# Designing a minibinder for a death-on-curing family toxin

The target is a death-on-curing family toxin from a type II toxin-antitoxin system of Negativicutes.

Target sequence: MNYITLAMALEKHEYIIQVSGGLHGIVPDNQQHLESLLLFVQDDVYYPSFIEKLAFLTYMITKDHIFIDGNKRTAIAIGAYFMAINDYDDLIPRYMAEMENYVVWAMENRINRDDLIEKIGFIILDVEETEEFTLRIINKISDN

Starting binder sequence: MFKFFSLKKLPKEAKELLIILMALQADGQISDEEFEEFKKSLGEEGYEELAEKVKKELEERRKQ

Here is the predicted structure of the unmutated complex.
Amino acid sequence: MNYITLAMALEKHEYIIQVSGGLHGIVPDNQQHLESLLLFVQDDVYYPSFIEKLAFLTYMITKDHIFIDGNKRTAIAIGAYFMAINDYDDLIPRYMAEMENYVVWAMENRINRDDLIEKIGFIILDVEETEEFTLRIINKISDN
Amino acid sequence: MFKFFSLKKLPKEAKELLIILMALQADGQISDEEFEEFKKSLGEEGYEELAEKVKKELEERRKQ
């Protein structure tokens, strides 16, 4: 399995901001945190599958506000690059389209990491959501 | 025709820019129509020039 490096993550964020606008950069404490996340994700005991590793990166970059700006865009793009370097290229469009709302709901604390793991499981396996999952998510996002 | 083409066959630079465009589309920064226009340009223009076009267009929108 091929992993995203700190240098790659910083480069991709800079490219996103260069293209889309926004505030550049990462504060030093958050850079150490990002480096730790990128090391932790490699541990097969805690993150035994590509699904769990992808969900971890997507969730934590979004939730921990790693970058000064563009955390949603960057989390989704880093997830897509992680898929690209691990031969999941053709599933990237589904991942990026379907993560649009999920990263927002995670930031708003409407869904948790386990919900995201299950959702990413449907994407990576390229299957439809179960009715039970769909109803559970609808209930979670319908409450204020 | 409306199927998304395979990213695996694209040059690295084209793949990177396309991932960025999809992230912008997903974040609502560009419309579906604009995404398709930029995607058409991938084979015709330099990637740096296309990236600058996208940035300029987004800047124009924020002024309005």

Every structure and binding outcome here comes from computation, and none has been measured.

## The binder's helices and N-terminal loop

The starting binder, our first template, cannot be placed reliably on the target, so we know no partners for its A23 in helix 1 or A51 in helix 3. Do the mutations A23Q and A51I improve predicted binding? No, it gets worse, and the template stays. The variant cannot be placed either, leaving no contacts to explain the drop.

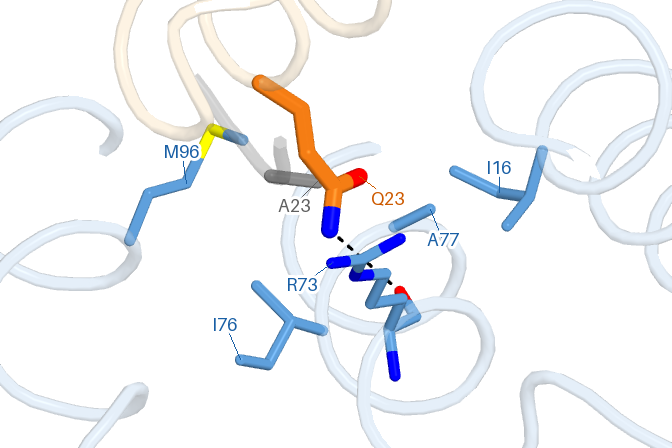
A23Q near the target's I16, R73, I76, A77 and M96, with the old side chain gray, the new one orange and target residues blue. Only one of the repeated predictions is pictured each time, with dashes for its possible hydrogen bonds; only those that persist from model to model count as bonds in the text.

Suppose we swap in L7D in the N-terminal loop, E16R in helix 1 and K55P in helix 3, again with no known partners. Would that be an upgrade? No, the prediction is a downgrade, and the binder's position remains uncertain. Proline may disrupt helix 3, but either charge change could also be responsible.

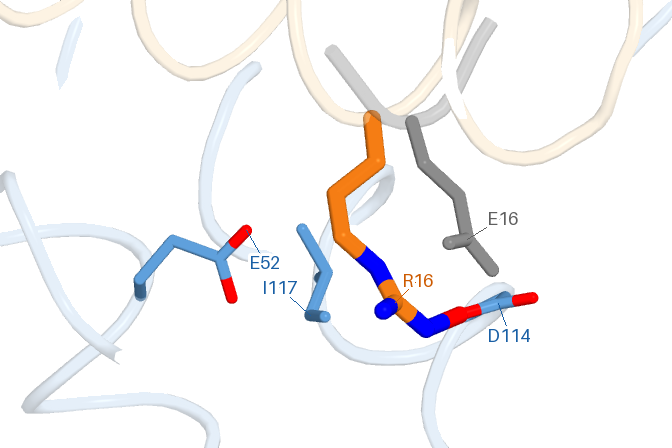
E16R with the target's E52, D114 and I117, the old binder laid onto the new pose.

How would you rate K8R in the loop with K55R in helix 3, replacing lysines whose contacts are unknown? Neutral for binding, most likely, so the template stays. The variant does settle into a pose: R8 hydrogen-bonds to the backbone of the target's D87 and forms a salt bridge with D89, while R55 rests against the target's V19. Plausible contacts alone need not mean a better prediction.

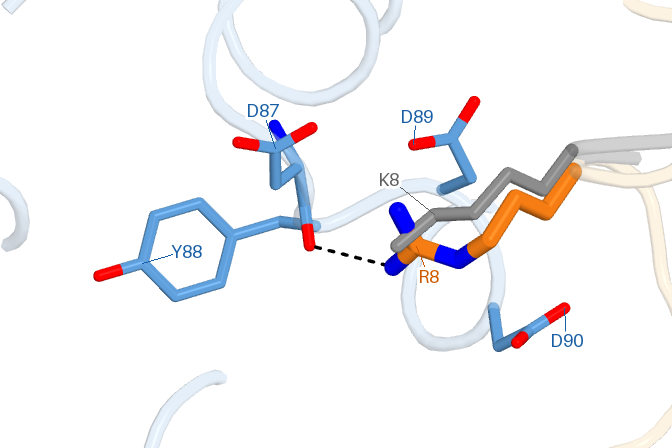
K8R beside the target's D87, Y88, D89 and D90.

## Position 20 in helix 1

The template's I20 has no established partners. Does I20Y make the binder bind better? No, it is predicted to bind worse, and it still has no dependable pose. Tyrosine adds both a bulky ring and a hydroxyl, and this trial cannot tell their effects apart.

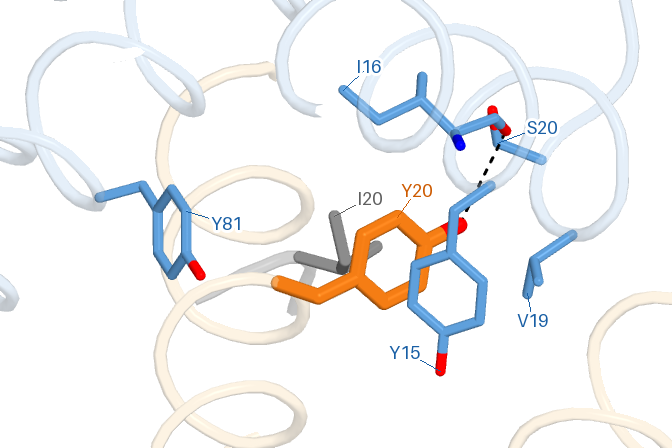
I20Y near the target's Y15, I16, V19, S20 and Y81.

Suppose we try I20F, a ring without the hydroxyl, together with Q29E in the loop after helix 1, where contacts are equally unknown. Is that an upgrade? No, another predicted downgrade, with the placement unresolved. Two aromatic substitutions suggest limited room at position 20, although the new charge at 29 clouds the comparison.

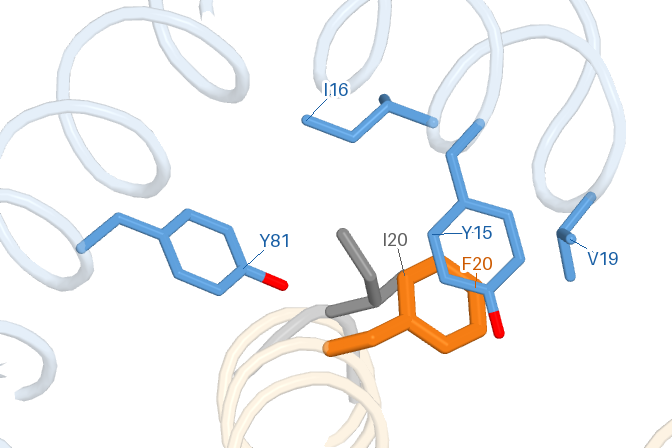
I20F near the target's Y15, I16, V19 and Y81.

What about I20V, which trims one carbon from that same isoleucine? Beneficial for binding, most likely, and it becomes the template. The binder now docks convincingly, with V20 nestled against the target's Y15, I16 and V19. This hydrophobic patch seems to suit a compact side chain, which would explain why valine outperforms isoleucine and both rings.

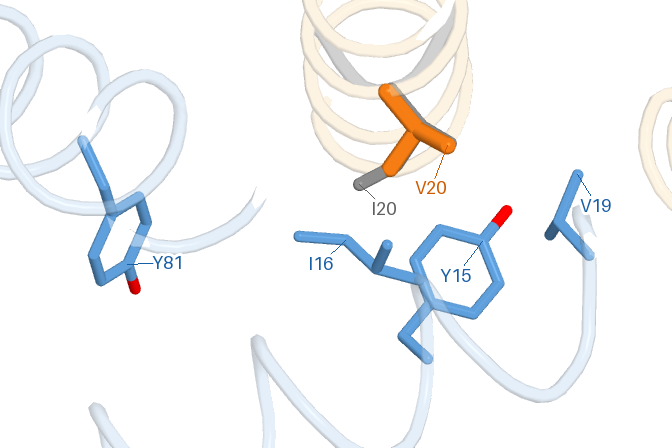
I20V with the target's Y15, I16, V19 and Y81.

## The face of helix 1 and the loop before it

The binder's L7 lies against the target's D89, I92 and P93, and its backbone hydrogen-bonds to D90. In helix 1, A23 touches the target's R73 and A26 touches E100. Do L7V, A23L and A26L strengthen predicted binding? Yes, and all three join the template.

Both leucines reach the target's M96, and L23 adds I16. V7 lets go of I92 but keeps the other contacts, and the binder's K8 gains a backbone hydrogen bond to D90. Burying more hydrophobic surface plausibly outweighs the losses, which include the binder's I19 contact with I92 and its D27 salt bridge to the target's K72. No single mutation can claim the credit.

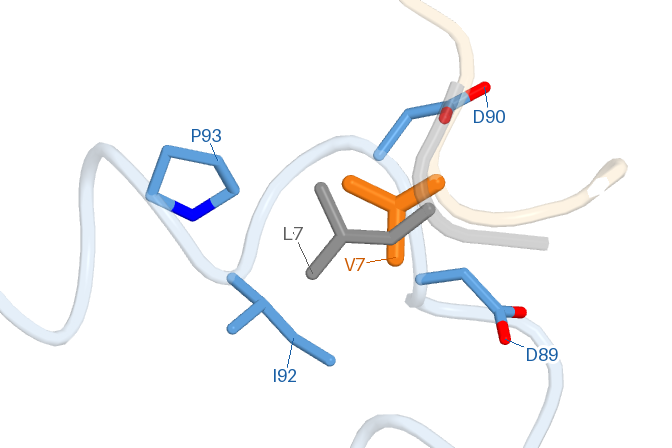
L7V beside the target's D89, D90, I92 and P93.

Suppose we introduce V7R, M22L and A51W. V7 sits against the target's D89 and P93 with its backbone bonded to D90, M22 covers P93 and M96, and A51 only grazes Y15. Would this be an upgrade? No, a large predicted downgrade, and the reliable pose disappears. Arginine or tryptophan may crowd the interface, or branched leucine may fit less well than flexible methionine.

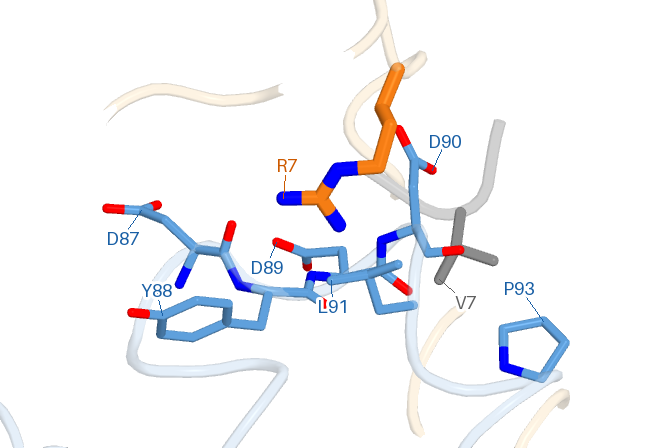
V7R with the target's D87, Y88, D89, D90, L91 and P93, the variant laid onto the earlier design's pose.

## Polar side chains around the interface

The binder's E16 forms a salt bridge with the target's K12 and touches Y81, while R62 in helix 3 hydrogen-bonds to the backbone of Q18 and V19. How would you rate E16H with R62I? Probably neutral for binding, so neither is kept. H16 hydrogen-bonds to the target's K12 and leans on Y15, I62 meets V19 and S20, and the binder's V20 loses touch with V19. The new contacts may roughly repay the old ones.

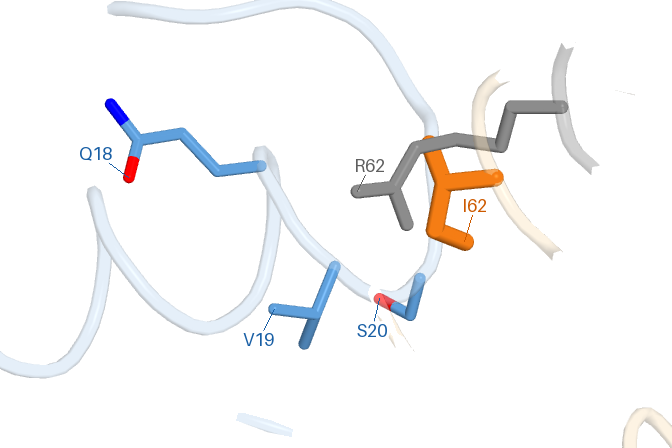
R62I with the target's Q18, V19 and S20, the old binder laid onto the new pose.

The binder's Q29 touches the target's S20 and hydrogen-bonds to its backbone. Does Q29Y give tighter binding? No, it is predicted to be far weaker. Y29 finds no lasting partner on the target. Glutamine's flexible amide presumably reaches the backbone in a way the rigid ring cannot, though tyrosine might also disturb the binder's loop.

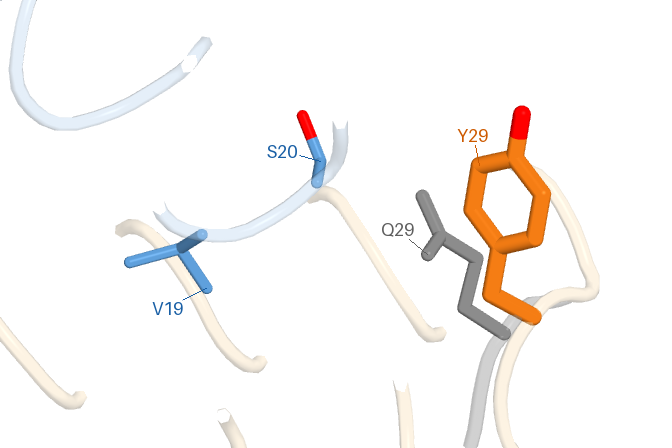
Q29Y near the target's V19 and S20.

Suppose we put in K8M and R62L. K8 touches the target's D89 and hydrogen-bonds to D90 and the backbone of D87, while R62 bonds to the backbone of Q18 and V19. An upgrade? No, predicted binding falls sharply, and the binder can no longer be placed with confidence. Position 62 tolerated isoleucine in an earlier pair, so suspicion leans toward the lost charge at 8, without proving it.

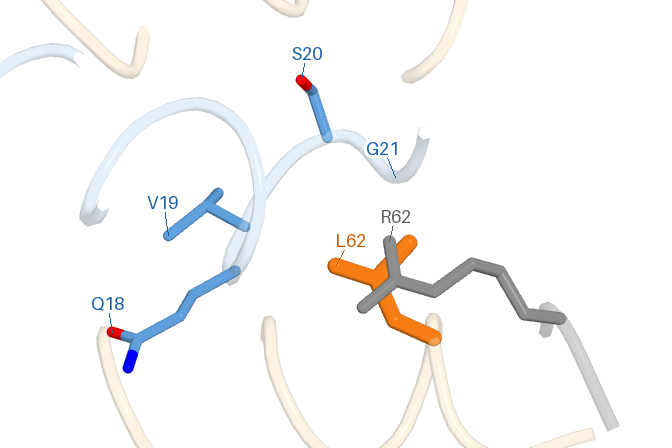
R62L near the target's Q18, V19, S20 and G21.

## The N-terminal loop and the binder's core helices

Neither K3 in the binder's loop nor Y47 in helix 3 keeps up any contact with the target. What do you expect from K3G with Y47I? A benefit to binding, most likely, and both enter the template. The new residues also stay clear of the target, so their contacts do not explain the gain. An effect on the binder's own shape is possible.

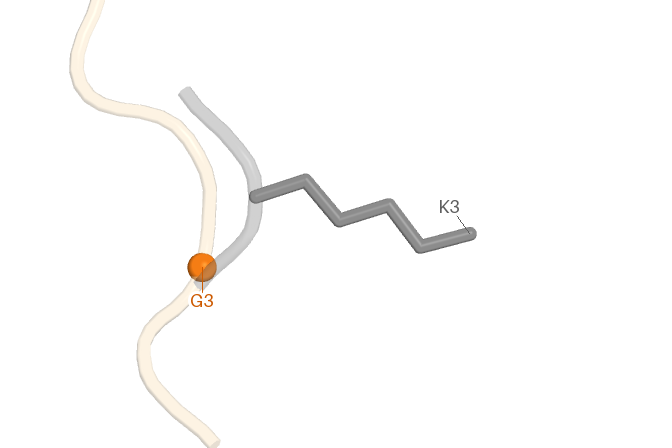
K3G, with no target residue close enough to draw.

In this template, K8 also forms salt bridges with the target's D87 and D89, alongside its hydrogen bonds to D87 and D90. Does K8L alone improve binding? No, it is predicted to bind far worse. L8 has no stable partner, and the neighboring V7 loses the target's D89, D90 and P93. This single mutation suggests that a positive side chain anchors the loop to the acidic patch, consistent with the result for methionine.

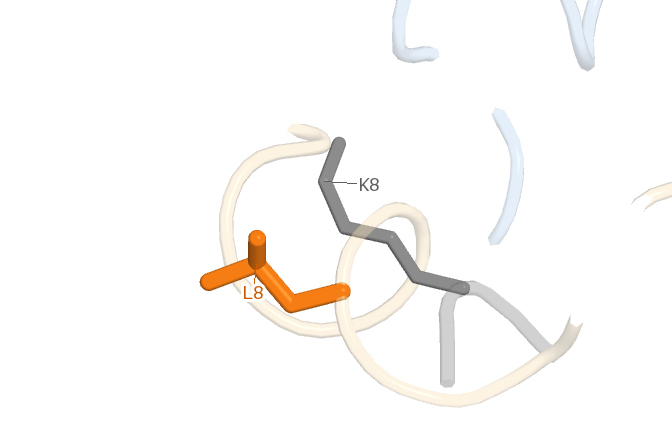
K8L, the old binder laid onto the new pose, with no target residue close enough to draw.

Suppose we replace that same lysine through K8R and add L18Y, at a helix 1 position with no persistent target contact. Would that be an upgrade? Yes, a predicted upgrade, and both are carried forward.

R8 keeps lysine's contacts and adds a salt bridge to the target's D90, while Y18 lies against P93. The binder's M22 gains the target's A97 and its L58 gains S20, although its D27 comes close to the like-charged E100. Arginine's broad charged tip may suit the clustered aspartates, but K8R was neutral in an earlier pair, and Y18 could matter just as much.

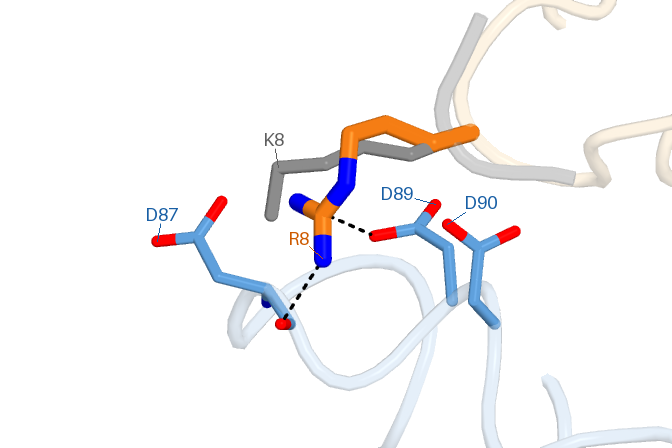
K8R with the target's D87, D89 and D90.

## Side chains along the helices

The binder's L23 fits among the target's I16, R73, I76 and M96, while A51 just brushes Y15 and V19. How would you rate L23W with A51E? Very harmful to binding, most likely, so the template stays. W23 touches the target's S20 and R73 but gives up I16, I76 and M96. E51 meets Y15 and hydrogen-bonds to it. Tryptophan seems too large for leucine's place, although the glutamate may contribute to the loss.

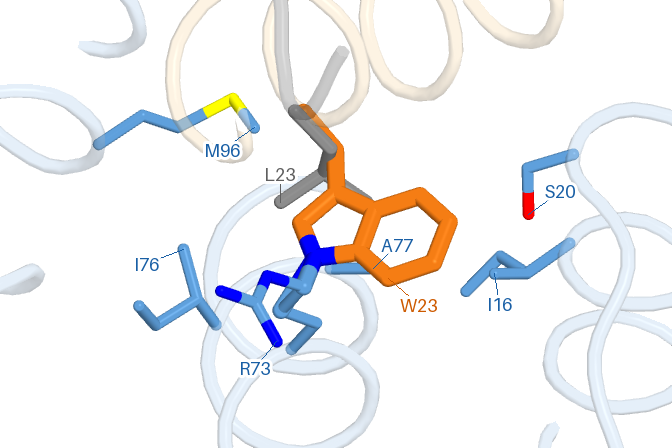
L23W with the target's I16, S20, R73, I76, A77 and M96.

The binder's F2 in the loop, Q25 in helix 1 and E36 in helix 2 all lack regular partners on the target. Do F2Y, Q25Y and E36N help? No, predicted binding stays about the same, and none is kept. The replacements make no steady contacts either, which probably explains the small effect.

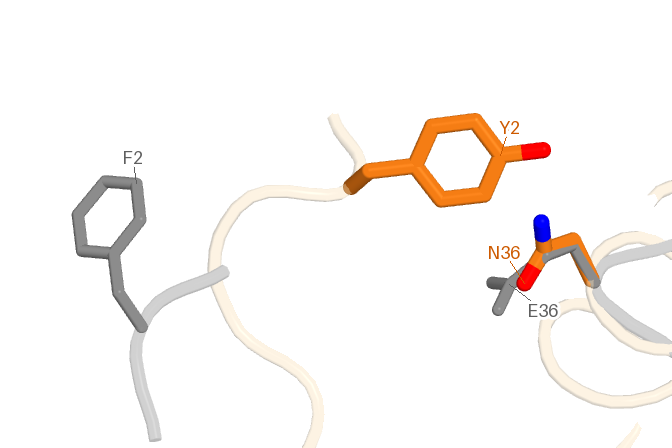
F2Y and E36N, the old binder laid onto the new pose, with no target residue close enough to draw.

Suppose we make R8D, K15F and I19L. R8 engages the target's D87, D89 and D90, K15 forms a salt bridge with D89, and I19 contacts A77, A80, Y81 and M96. Is this an upgrade? No, a predicted downgrade, and the template is unchanged.

D8 still touches the target's D89 but brings negative charge near D90, and the binder's S6 and V7 lose their hydrogen bonds to D90. F15 trades its salt bridge for contacts with the target's Y81, A84 and I92, while L19 keeps only A80 and M96. Charge repulsion and a looser fit at 19 are both plausible causes.

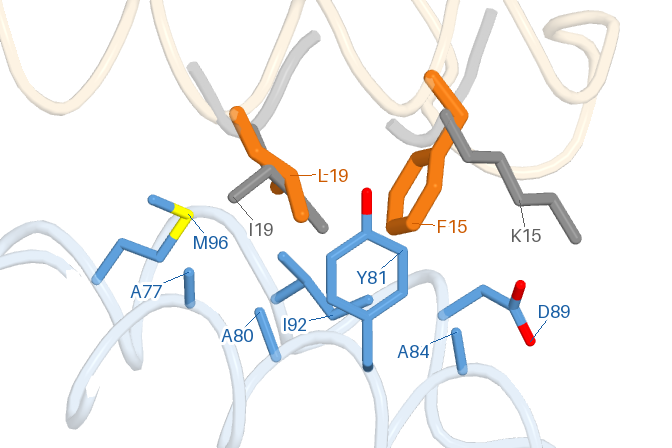
I19L and K15F with the target's A77, A80, Y81, A84, D89, I92 and M96.

## The interface as a whole

The best design carries K3G, L7V, K8R, L18Y, I20V, A23L, A26L and Y47I. It is predicted to bind far better than the start, with a confidently modelled interface.

Final binder sequence: MFGFFSVRKLPKEAKELYIVLMLLQLDGQISDEEFEEFKKSLGEEGIEELAEKVKKELEERRKQ

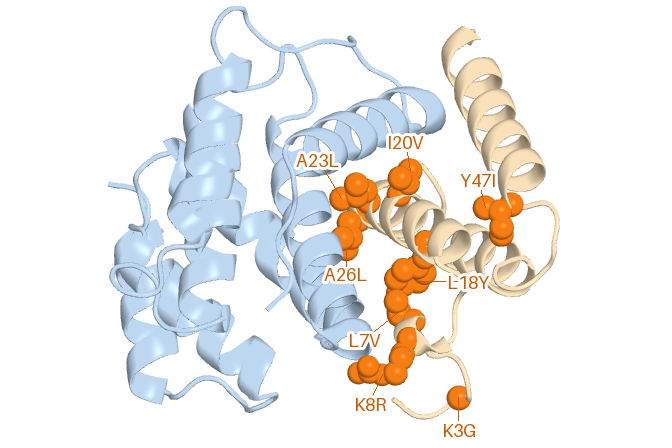
The whole final complex, with the target pale blue, the binder pale orange and side chains that differ from the start as orange spheres.

So what does this target want? The predictions favor a hydrophobic face on helix 1, with side chains of carefully matched size. Position 20 prefers compact valine against the target's Y15, I16 and V19. The binder's I19, M22, L23 and L26 surround the target's M96, and its Y18 covers P93. Helix 3 adds V54 and L58 against the target's V19 and S20.

They also favor positive charge facing the target's D87, D89 and D90: arginine or lysine at binder position 8, supported by K15 and by hydrogen bonds from S6 and the V7 backbone. The binder's E16 and R62 supply further polar contacts, though they appear replaceable.

The predictions argue against leucine at 8 and tyrosine at 20 or 29, each tested alone, even though Q29 has no steady target contact in the final model. With less certainty, because other mutations came along, they discourage methionine or aspartate at 8, phenylalanine at 20 and tryptophan at 23.